# A nanobody against Tepidibacter MltG

The target is MltG from Tepidibacter, an endolytic transglycosylase of the kind that cuts glycan strands in the bacterial cell wall. The sequence used here may be just one domain of it.

Target sequence: MNINTTIEDTKTPSEDNSKIAMQDVVYFQVKSGQSGAQVASNLEDLGLIESSQDFLAKLKELNLENSIKANTYKLKTELSIDEIISILTK

The site combines an exposed strand, a neighboring helix and the loops around them. The binder is a 119-residue nanobody, numbered sequentially along its chain rather than by an antibody convention.

Starting nanobody: QVQLQESGGGLVQAGGSLRLSCAASGTDLSSYTMGWYRQAPGKQREWVAGISPSGTEVYADFVKGRFTISRDNAKNTVFLQMNSLKPEDTAVYYCNRGIPRRPYSDGPWGKGTQVTVSS

The predicted pose of the binder on its target:
Amino acid sequence: MNINTTIEDTKTPSEDNSKIAMQDVVYFQVKSGQSGAQVASNLEDLGLIESSQDFLAKLKELNLENSIKANTYKLKTELSIDEIISILTK
Amino acid sequence: QVQLQESGGGLVQAGGSLRLSCAASGTDLSSYTMGWYRQAPGKQREWVAGISPSGTEVYADFVKGRFTISRDNAKNTVFLQMNSLKPEDTAVYYCNRGIPRRPYSDGPWGKGTQVTVSS
């Protein structure tokens, strides 16, 4: 016989939070007035890149530091720095 | 001792709106990327939206422009404005630190706030 639920306090999921579903695609916003350094910092803070320093260095190497426009960008979560730069500077 | 308290959920008709709040005590959220997560019965908890310390927003694909995350660092609070709600949005909603590429977020978790969207 199945018990009827009488639980007034729904348990939080187990302490094993490894079961959070992965996101394949996210929408990332670049706001008007943000510098390449701020964009790099935000990408790192949001976990979309590993290193803002590497991202910014690559932007400078390509002379693209001022080529990122304010927009909302669709990004796959597994993209390389080069792929993200290509998307943000089109 | 870090505590997270979600509020603002409820029962709403499809197409309706709710505004969720997440208040923190025992820690200052201002330096963290914060996220909203949701968990429907029998499903994995999934990330919904995130906001950087500087206020830059990122959203899961299923949001489709319907939700807006925001923060008020002076109040140590994060918000989720949910518009155009669908029955598929029915879940318990939680806030915590976290980013979309890292599916595990260290605790603690609050009790969450139930959102129920009727058709």

At the outset, the nanobody's CDR2 pairs backbone to backbone with target Y27 and Q29 and joins CDR1 against the helix carrying target N42, D45 and L46. CDR3 reaches toward target G47, L48 and T77, while the framework covers target I20, A21 and Q23.

All structures and effects on binding described here come from a prediction model, and none from a laboratory test. Each round applies mutations to the template, the best design so far, and compares the variant with it.

## The edges of the site

Round 1 makes Y59->V/R101->K. In CDR2, Y59 pairs with the backbone of target Y27. In CDR3, R101 lies against target G47, L48 and T77 and hydrogen-bonds to the L48 backbone. With both mutations, the template is predicted to be outperformed as a binder, so the variant replaces it.

V59 keeps the pairing, which needs no particular side chain. K101 hydrogen-bonds to the backbone of target T77 and forms a salt bridge with target E78, and binder K64 now touches target Y27. The charge pair may help, but neither mutation is tested alone.

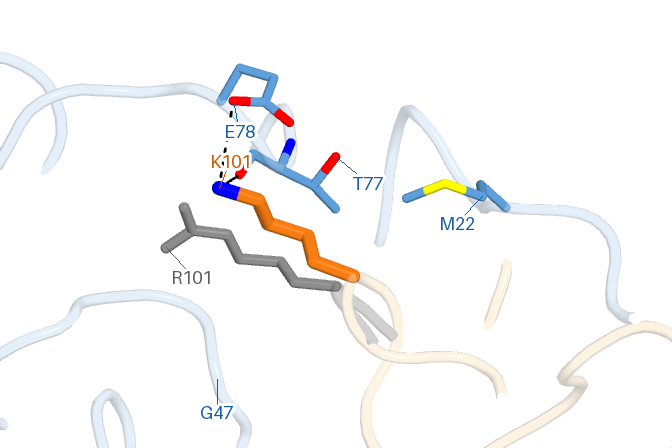
R101->K near target M22, G47, T77 and E78, with the old binder laid onto the new pose, the old side chain gray, the new one orange and target residues blue. Each close-up shows one of several predicted models, with close polar atoms joined by dashes; the text goes by what most predictions agree on, which may be fewer bonds.

Round 2 examines L29->R, at a CDR1 position with no steady target contact. Predicted binding is essentially unaffected, and the template stays. The pose shifts and binder P103 leaves target M22, but R29 finds no lasting partner, which probably explains why the added charge earns nothing.

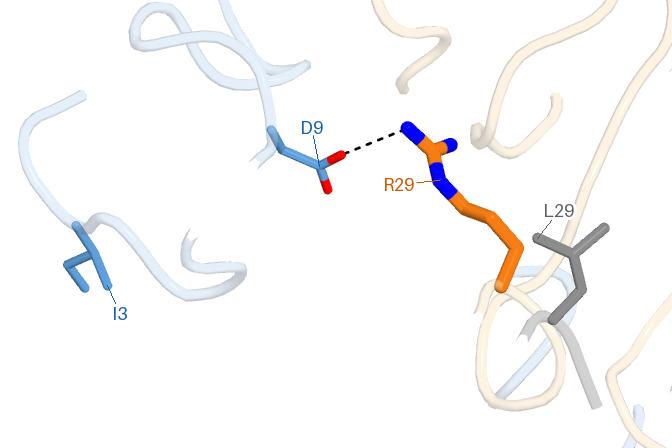
L29->R, shown with target I3 and D9.

## Along the target helix

Round 3 tries T33->V/P53->D/R97->K. T33 in CDR1 hydrogen-bonds to the backbone of target D45, both T33 and P53 rest against that residue, and R97 in CDR3 has no steady contact. Where these mutations are made, predicted affinity slips, and the template is kept.

V33 still touches target D45 but has no hydroxyl for the hydrogen bond, while D53 brings a negative charge close to the same aspartate. K97 remains unengaged, and the pose shifts. Both the lost bond and the repulsion are plausible causes.

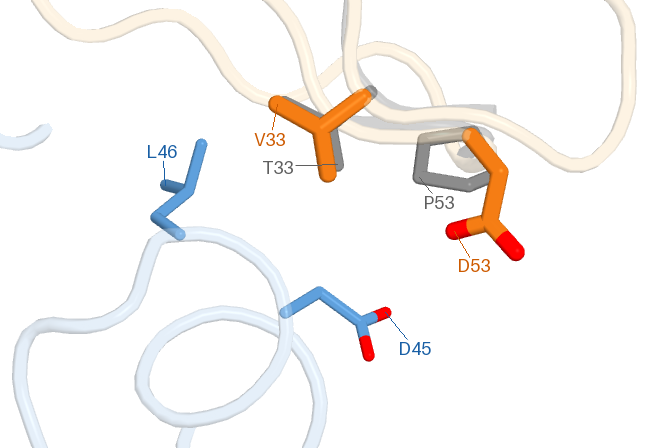
T33->V and P53->D beside target D45 and L46.

Round 4 combines T33->R/G50->L/R97->Y, replacing the threonine bonded to target D45, a CDR2 glycine that grazes target L46, and the unengaged arginine. The predicted effect on binding is strongly negative, and the variant is dropped. The model cannot place it with confidence, so there are no new contacts to read. Larger side chains at 33 and 50 might crowd the helix, but that is conjecture.

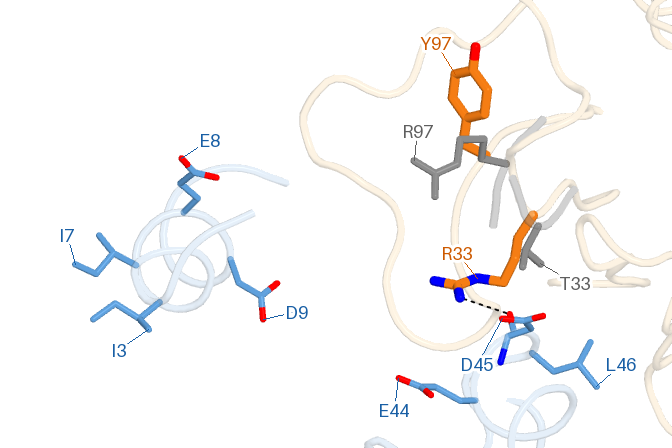
T33->R and R97->Y, shown with target I3, I7, E8, D9, E44, D45 and L46.

Round 5 makes S52->N in CDR2, where the serine hydrogen-bonds to target N42 and leans on target L46. In this variant the binder's modelled hold is stronger, and it becomes the template.

N52 keeps both contacts and also hydrogen-bonds to and packs against target D45. An amide can both donate and accept hydrogen bonds, which likely lets it bridge the two polar helix residues. The gain comes despite the loss of bonds from binder G55 to target K31 and from binder T56 to target Q34.

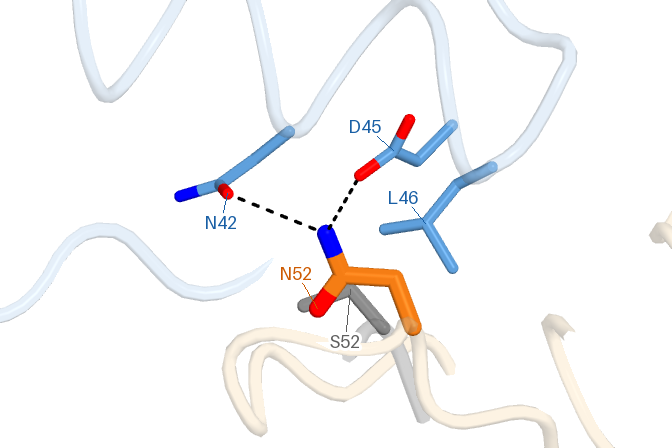
S52->N beside target N42, D45 and L46.

Round 6 continues along CDR2 with T56->N/V58->M/V59->W. T56 hydrogen-bonds to target N42 and touches target F28 and L46, V58 sits on target V26 and L46, and V59 pairs with the backbone of target Y27. Predicted affinity after these mutations is improved, and all three enter the template.

N56 hydrogen-bonds to target Q34, N42 and the Q29 backbone. The longer, flexible M58 spreads over a hydrophobic patch of target V26, F28, L46 and L48. W59 keeps the pairing and lays its ring against target Y27 and Q29, and binder G55 regains its bond to target K31. Each side chain seems suited to its surroundings, though the credit cannot be divided.

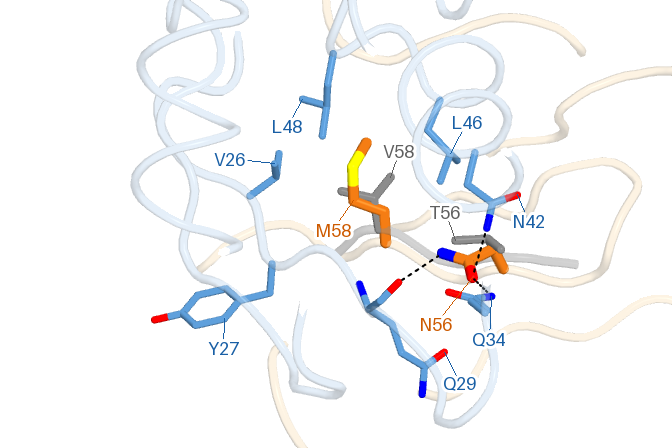
T56->N and V58->M among target V26, Y27, Q29, Q34, N42, L46 and L48.

Round 7 makes N52->D, at the asparagine bridging target N42 and D45. If this mutation goes ahead, the template is predicted to be by far the better binder, so it stays.

D52 holds target N42 but loses D45 and L46. The pose shifts, and despite some new contacts elsewhere, binder T33 and P53 leave target D45 and binder S54 loses its bond to target N42. Aspartate has nearly the shape of asparagine, so the likely cause is chemical: a hydrogen-bond donor has become a negative charge beside an acidic residue.

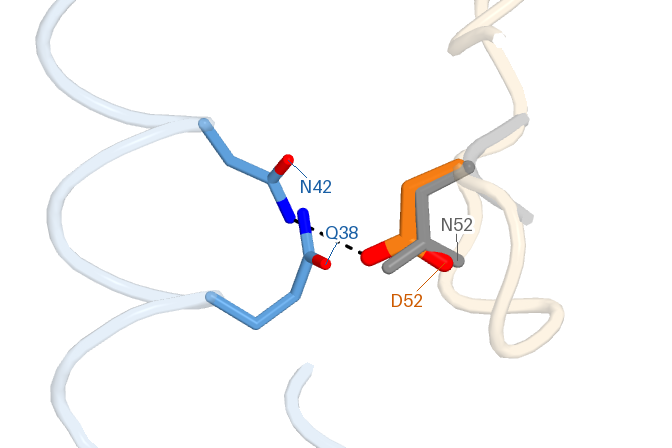
N52->D near target Q38 and N42, with the old binder laid onto the new pose.

Round 8 examines G50->Y/D106->S. G50 only brushes target L46, and D106 in CDR3 only brushes target T12. Predicted binding is diminished, and neither mutation is kept.

Y50 packs against target L46, while S106 has no steady contact. The pose shifts, with binder W47 losing its backbone bond to target Q23 and binder I99 leaving target L46 and G47. The ring may win its contact by displacing its neighbors, although a cost from S106 cannot be excluded.

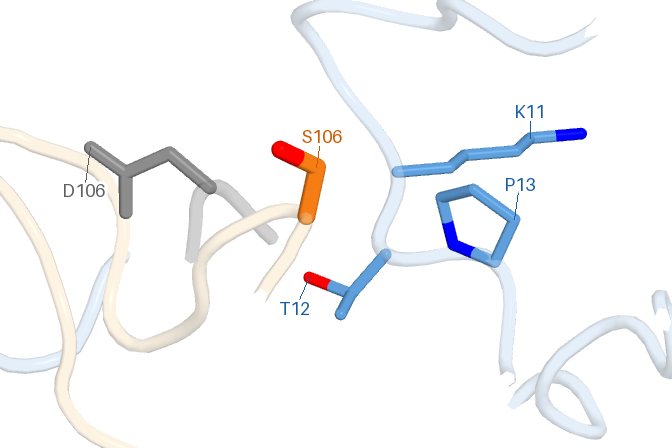
D106->S, shown with target K11, T12 and P13.

Round 9 tries G50->H/N52->F, replacing the glycine near target L46 and the asparagine bonded to target N42 and D45. Where both are made, computed affinity falls steeply, and the template stands. No reliable pose emerges. Phenylalanine cannot form the amide's hydrogen bonds, and two rings may be too bulky here, but the model offers no contacts to confirm this.

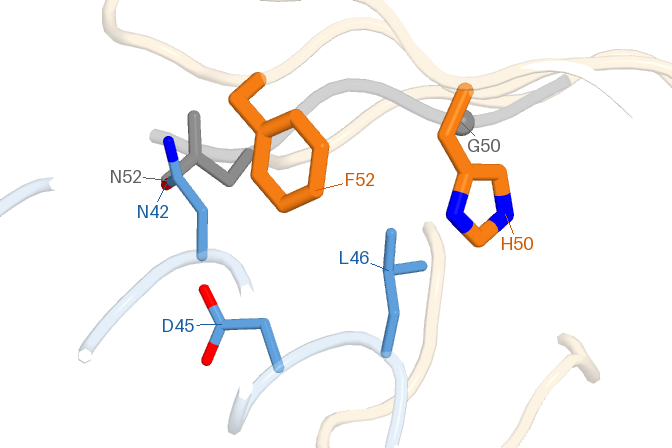
N52->F and G50->H, shown with target N42, D45 and L46.

Round 10 makes T33->Y/N52->L/G55->A. T33 and N52 both hydrogen-bond to target D45, N52 also bonds to target N42, and the G55 backbone bonds to target K31. The predicted effect is strongly negative, leaving the template in place.

A55 keeps its backbone bond, but Y33 merely packs on target L46, and L52 on target N42 and L46. In the shifted pose, binder N56 also lets go of target N42. Nonpolar contact appears to be a poor substitute for the hydrogen bonds along this helix.

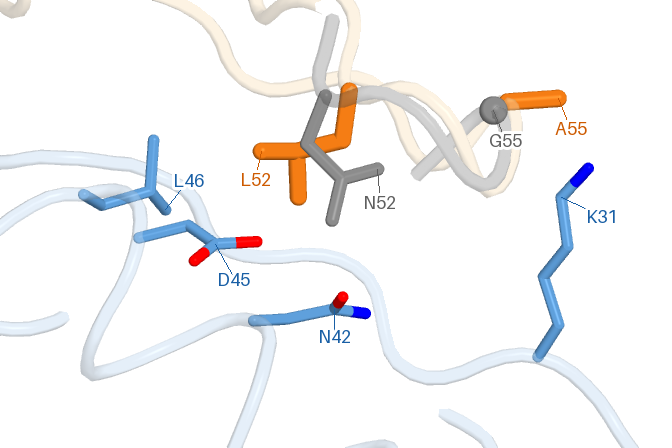
N52->L and G55->A near target K31, N42, D45 and L46.

## CDR3 and the neighboring CDR2

Round 11 makes S105->D, at a CDR3 position without a steady partner. The variant's modelled hold on the target is about the same, so the template is retained. D105 just grazes target I20 and forms no salt bridge, suggesting that this position is too peripheral for its charge to matter.

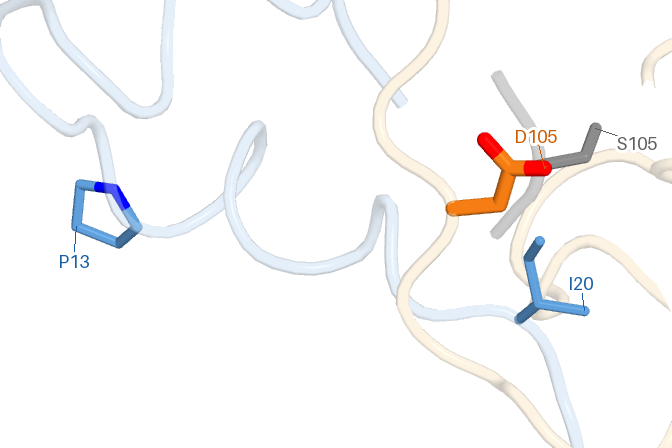
S105->D, shown with target P13 and I20.

Round 12 tries I99->A/P100->L/S105->A. I99 rests on target L46 and G47, P100 makes only glancing contact with target L46, and S105 is unengaged. Predicted affinity after the three mutations is improved, and the variant becomes the template.

A99 still touches target L46, and A105 skims target K11 and N17. L100 packs against target Q23, V26 and T77 and forms a backbone hydrogen bond with target L46. Unlike proline, leucine has a backbone NH to donate, and the smaller neighbor may give it room. This could outweigh the contacts lost by binder K64 and P103, though no variant isolates L100.

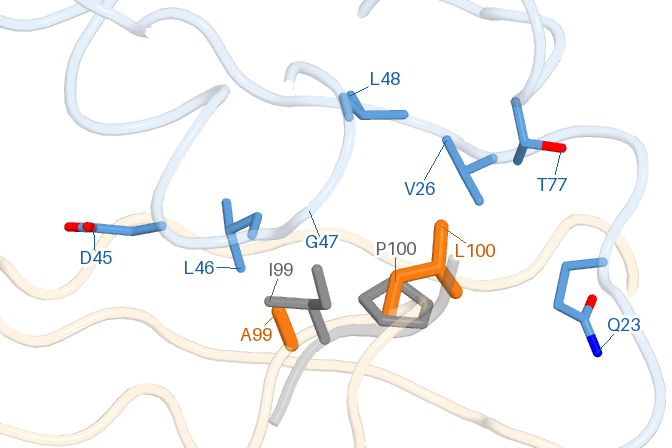
P100->L and I99->A among target Q23, V26, D45, L46, G47, L48 and T77.

Round 13 returns to CDR2 with N52->D/G55->D. N52 bridges target N42 and D45, and G55 bonds through its backbone to target K31. If both go ahead, the template is expected to remain the better binder, and it is kept.

D55 preserves the backbone bond but forms no salt bridge with the lysine. D52 contacts target Q38 and N42 and again loses D45, while binder P53 and S54 lose their helix contacts. This echoes round 7 and supports the inference that an acid at 52 conflicts with target D45.

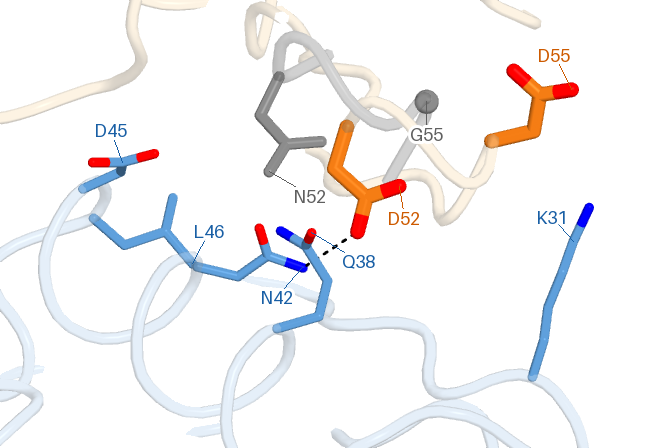
N52->D and G55->D near target K31, Q38, N42, D45 and L46.

Round 14 examines A105->P, where the alanine lightly touches target K11 and N17. Predicted binding is largely unaffected, and the template keeps alanine. P105 packs against target I20, but a small contact at the rim apparently adds little.

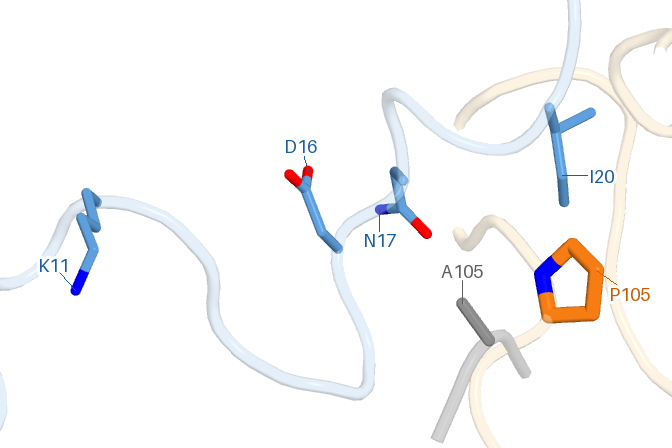
A105->P, shown with target K11, D16, N17 and I20.

Round 15 combines G50->L/E57->A/Y104->V. G50 grazes target L46, E57 pairs with the backbone of target Q29, and Y104 grazes target K11. Where these mutations are made, predicted affinity slips, and the variant is set aside.

L50 packs on target L46, V104 has no steady contact, and A57 sits loosely by the strand without the backbone bond. Alanine could make that bond in principle, so its loss may reflect a nudge from the bulkier residue at 50. The three effects cannot be separated.

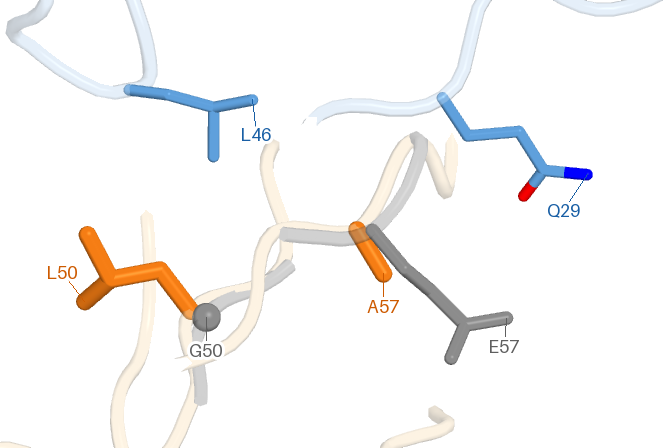
E57->A and G50->L beside target Q29 and L46.

## The strand pairing and the rim

Round 16 restores three starting residues with N56->T/W59->Y/K101->R. N56 bonds to target Q29, Q34 and N42, W59 covers target Y27 and Q29, and K101 holds target T77. The predicted effect on binding is negative, so the template is unchanged.

T56 bonds to target Q34 and N42 and packs on F28 and L46, but misses the Q29 backbone. Y59 keeps only the backbone pairing, and R101 leaves target T77 to brush target N17. The result supports the three template residues as a group, without ranking them.

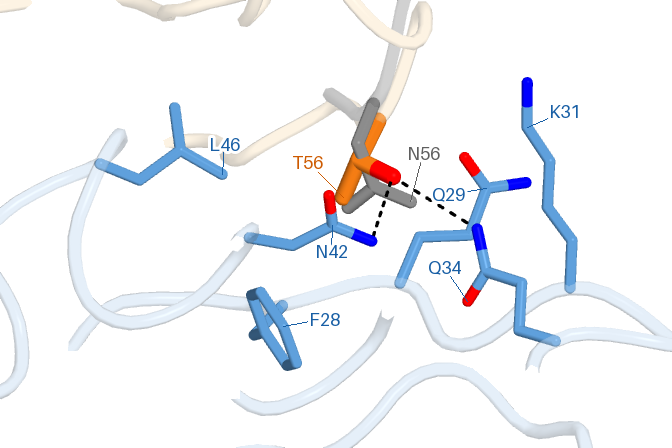
N56->T among target F28, Q29, K31, Q34, N42 and L46.

Round 17 makes N56->E/M58->R/R97->Y. N56 bonds to target Q29, Q34 and N42, M58 covers the hydrophobic patch, and R97 by now forms a salt bridge with target D9. In this variant the predicted hold is far weaker, and it is discarded. The model finds no trustworthy pose. Burying arginine among nonpolar residues would be costly, but the added acid and the removed salt bridge could also contribute.

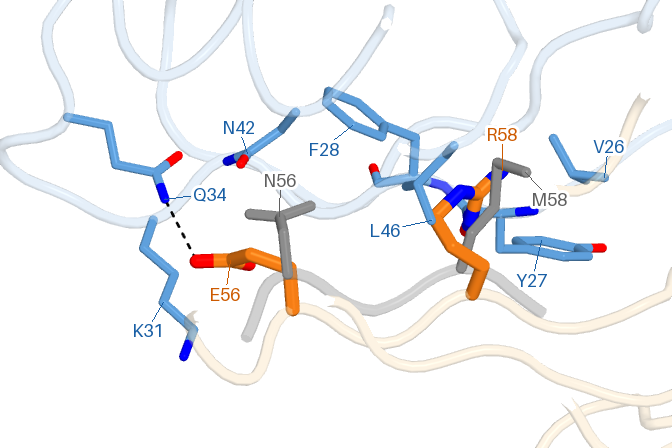
M58->R and N56->E, shown with target V26, Y27, F28, K31, Q34, N42 and L46.

Round 18 tries P103->S/A105->I. P103 lightly touches target N17 and I20, and A105 lightly touches target K11 and N17. Predicted affinity after the pair is about unchanged, and the template stays.

S103 forms a backbone bond with target I20, while I105 bonds through its backbone to target S18 and packs on I20. Binder Q44 loses its own bond to target S18. That trade may offset some of the gain, but the contacts do not fully explain the tie.

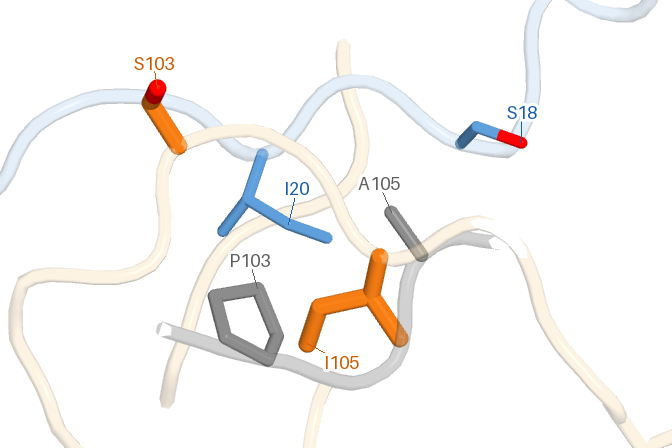
A105->I and P103->S beside target S18 and I20, with the old binder laid onto the new pose.

## What this target wants from a binder

The best design is the template from round 12, which differs from the start by S52->N/T56->N/V58->M/Y59->W/I99->A/P100->L/R101->K/S105->A. It is predicted to bind far better than the starting nanobody, and its interface is modelled with confidence.

Final nanobody: QVQLQESGGGLVQAGGSLRLSCAASGTDLSSYTMGWYRQAPGKQREWVAGINPSGNEMWADFVKGRFTISRDNAKNTVFLQMNSLKPEDTAVYYCNRGALKRPYADGPWGKGTQVTVSS

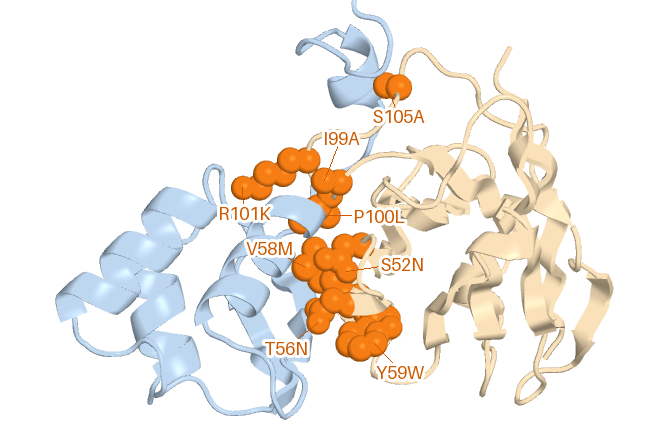
The whole final complex, with the target pale blue, the binder pale orange and side chains that differ from the start as orange spheres.

The predictions favor an interface centered on CDR2. Against target N42 and D45, they favor compact, uncharged hydrogen-bonding residues on the binder: T33, N52, S54 and N56. The case for N52 is the firmest, because it was tested alone. Along the target strand, they favor intact backbone pairing at binder positions 57 and 59, with a broad aromatic side chain at 59.

Around target V26 and L46, they favor nonpolar side chains such as M58 and L100, with a small A99 alongside and K101 reaching target T77. These preferences rest on combined mutations. The binder's framework residues Y37, Q44, R45, W47, D61 and W109 complete the interface, while positions 29, 103 and 105 tolerate the changes tried without clear benefit.

The clearest thing to avoid is an acid at binder position 52, next to target D45. With less certainty, the predictions also disfavor an acid at 53, hydrophobic residues at 52, charges at 56 and 58, replacing T33, and a larger residue in place of G50.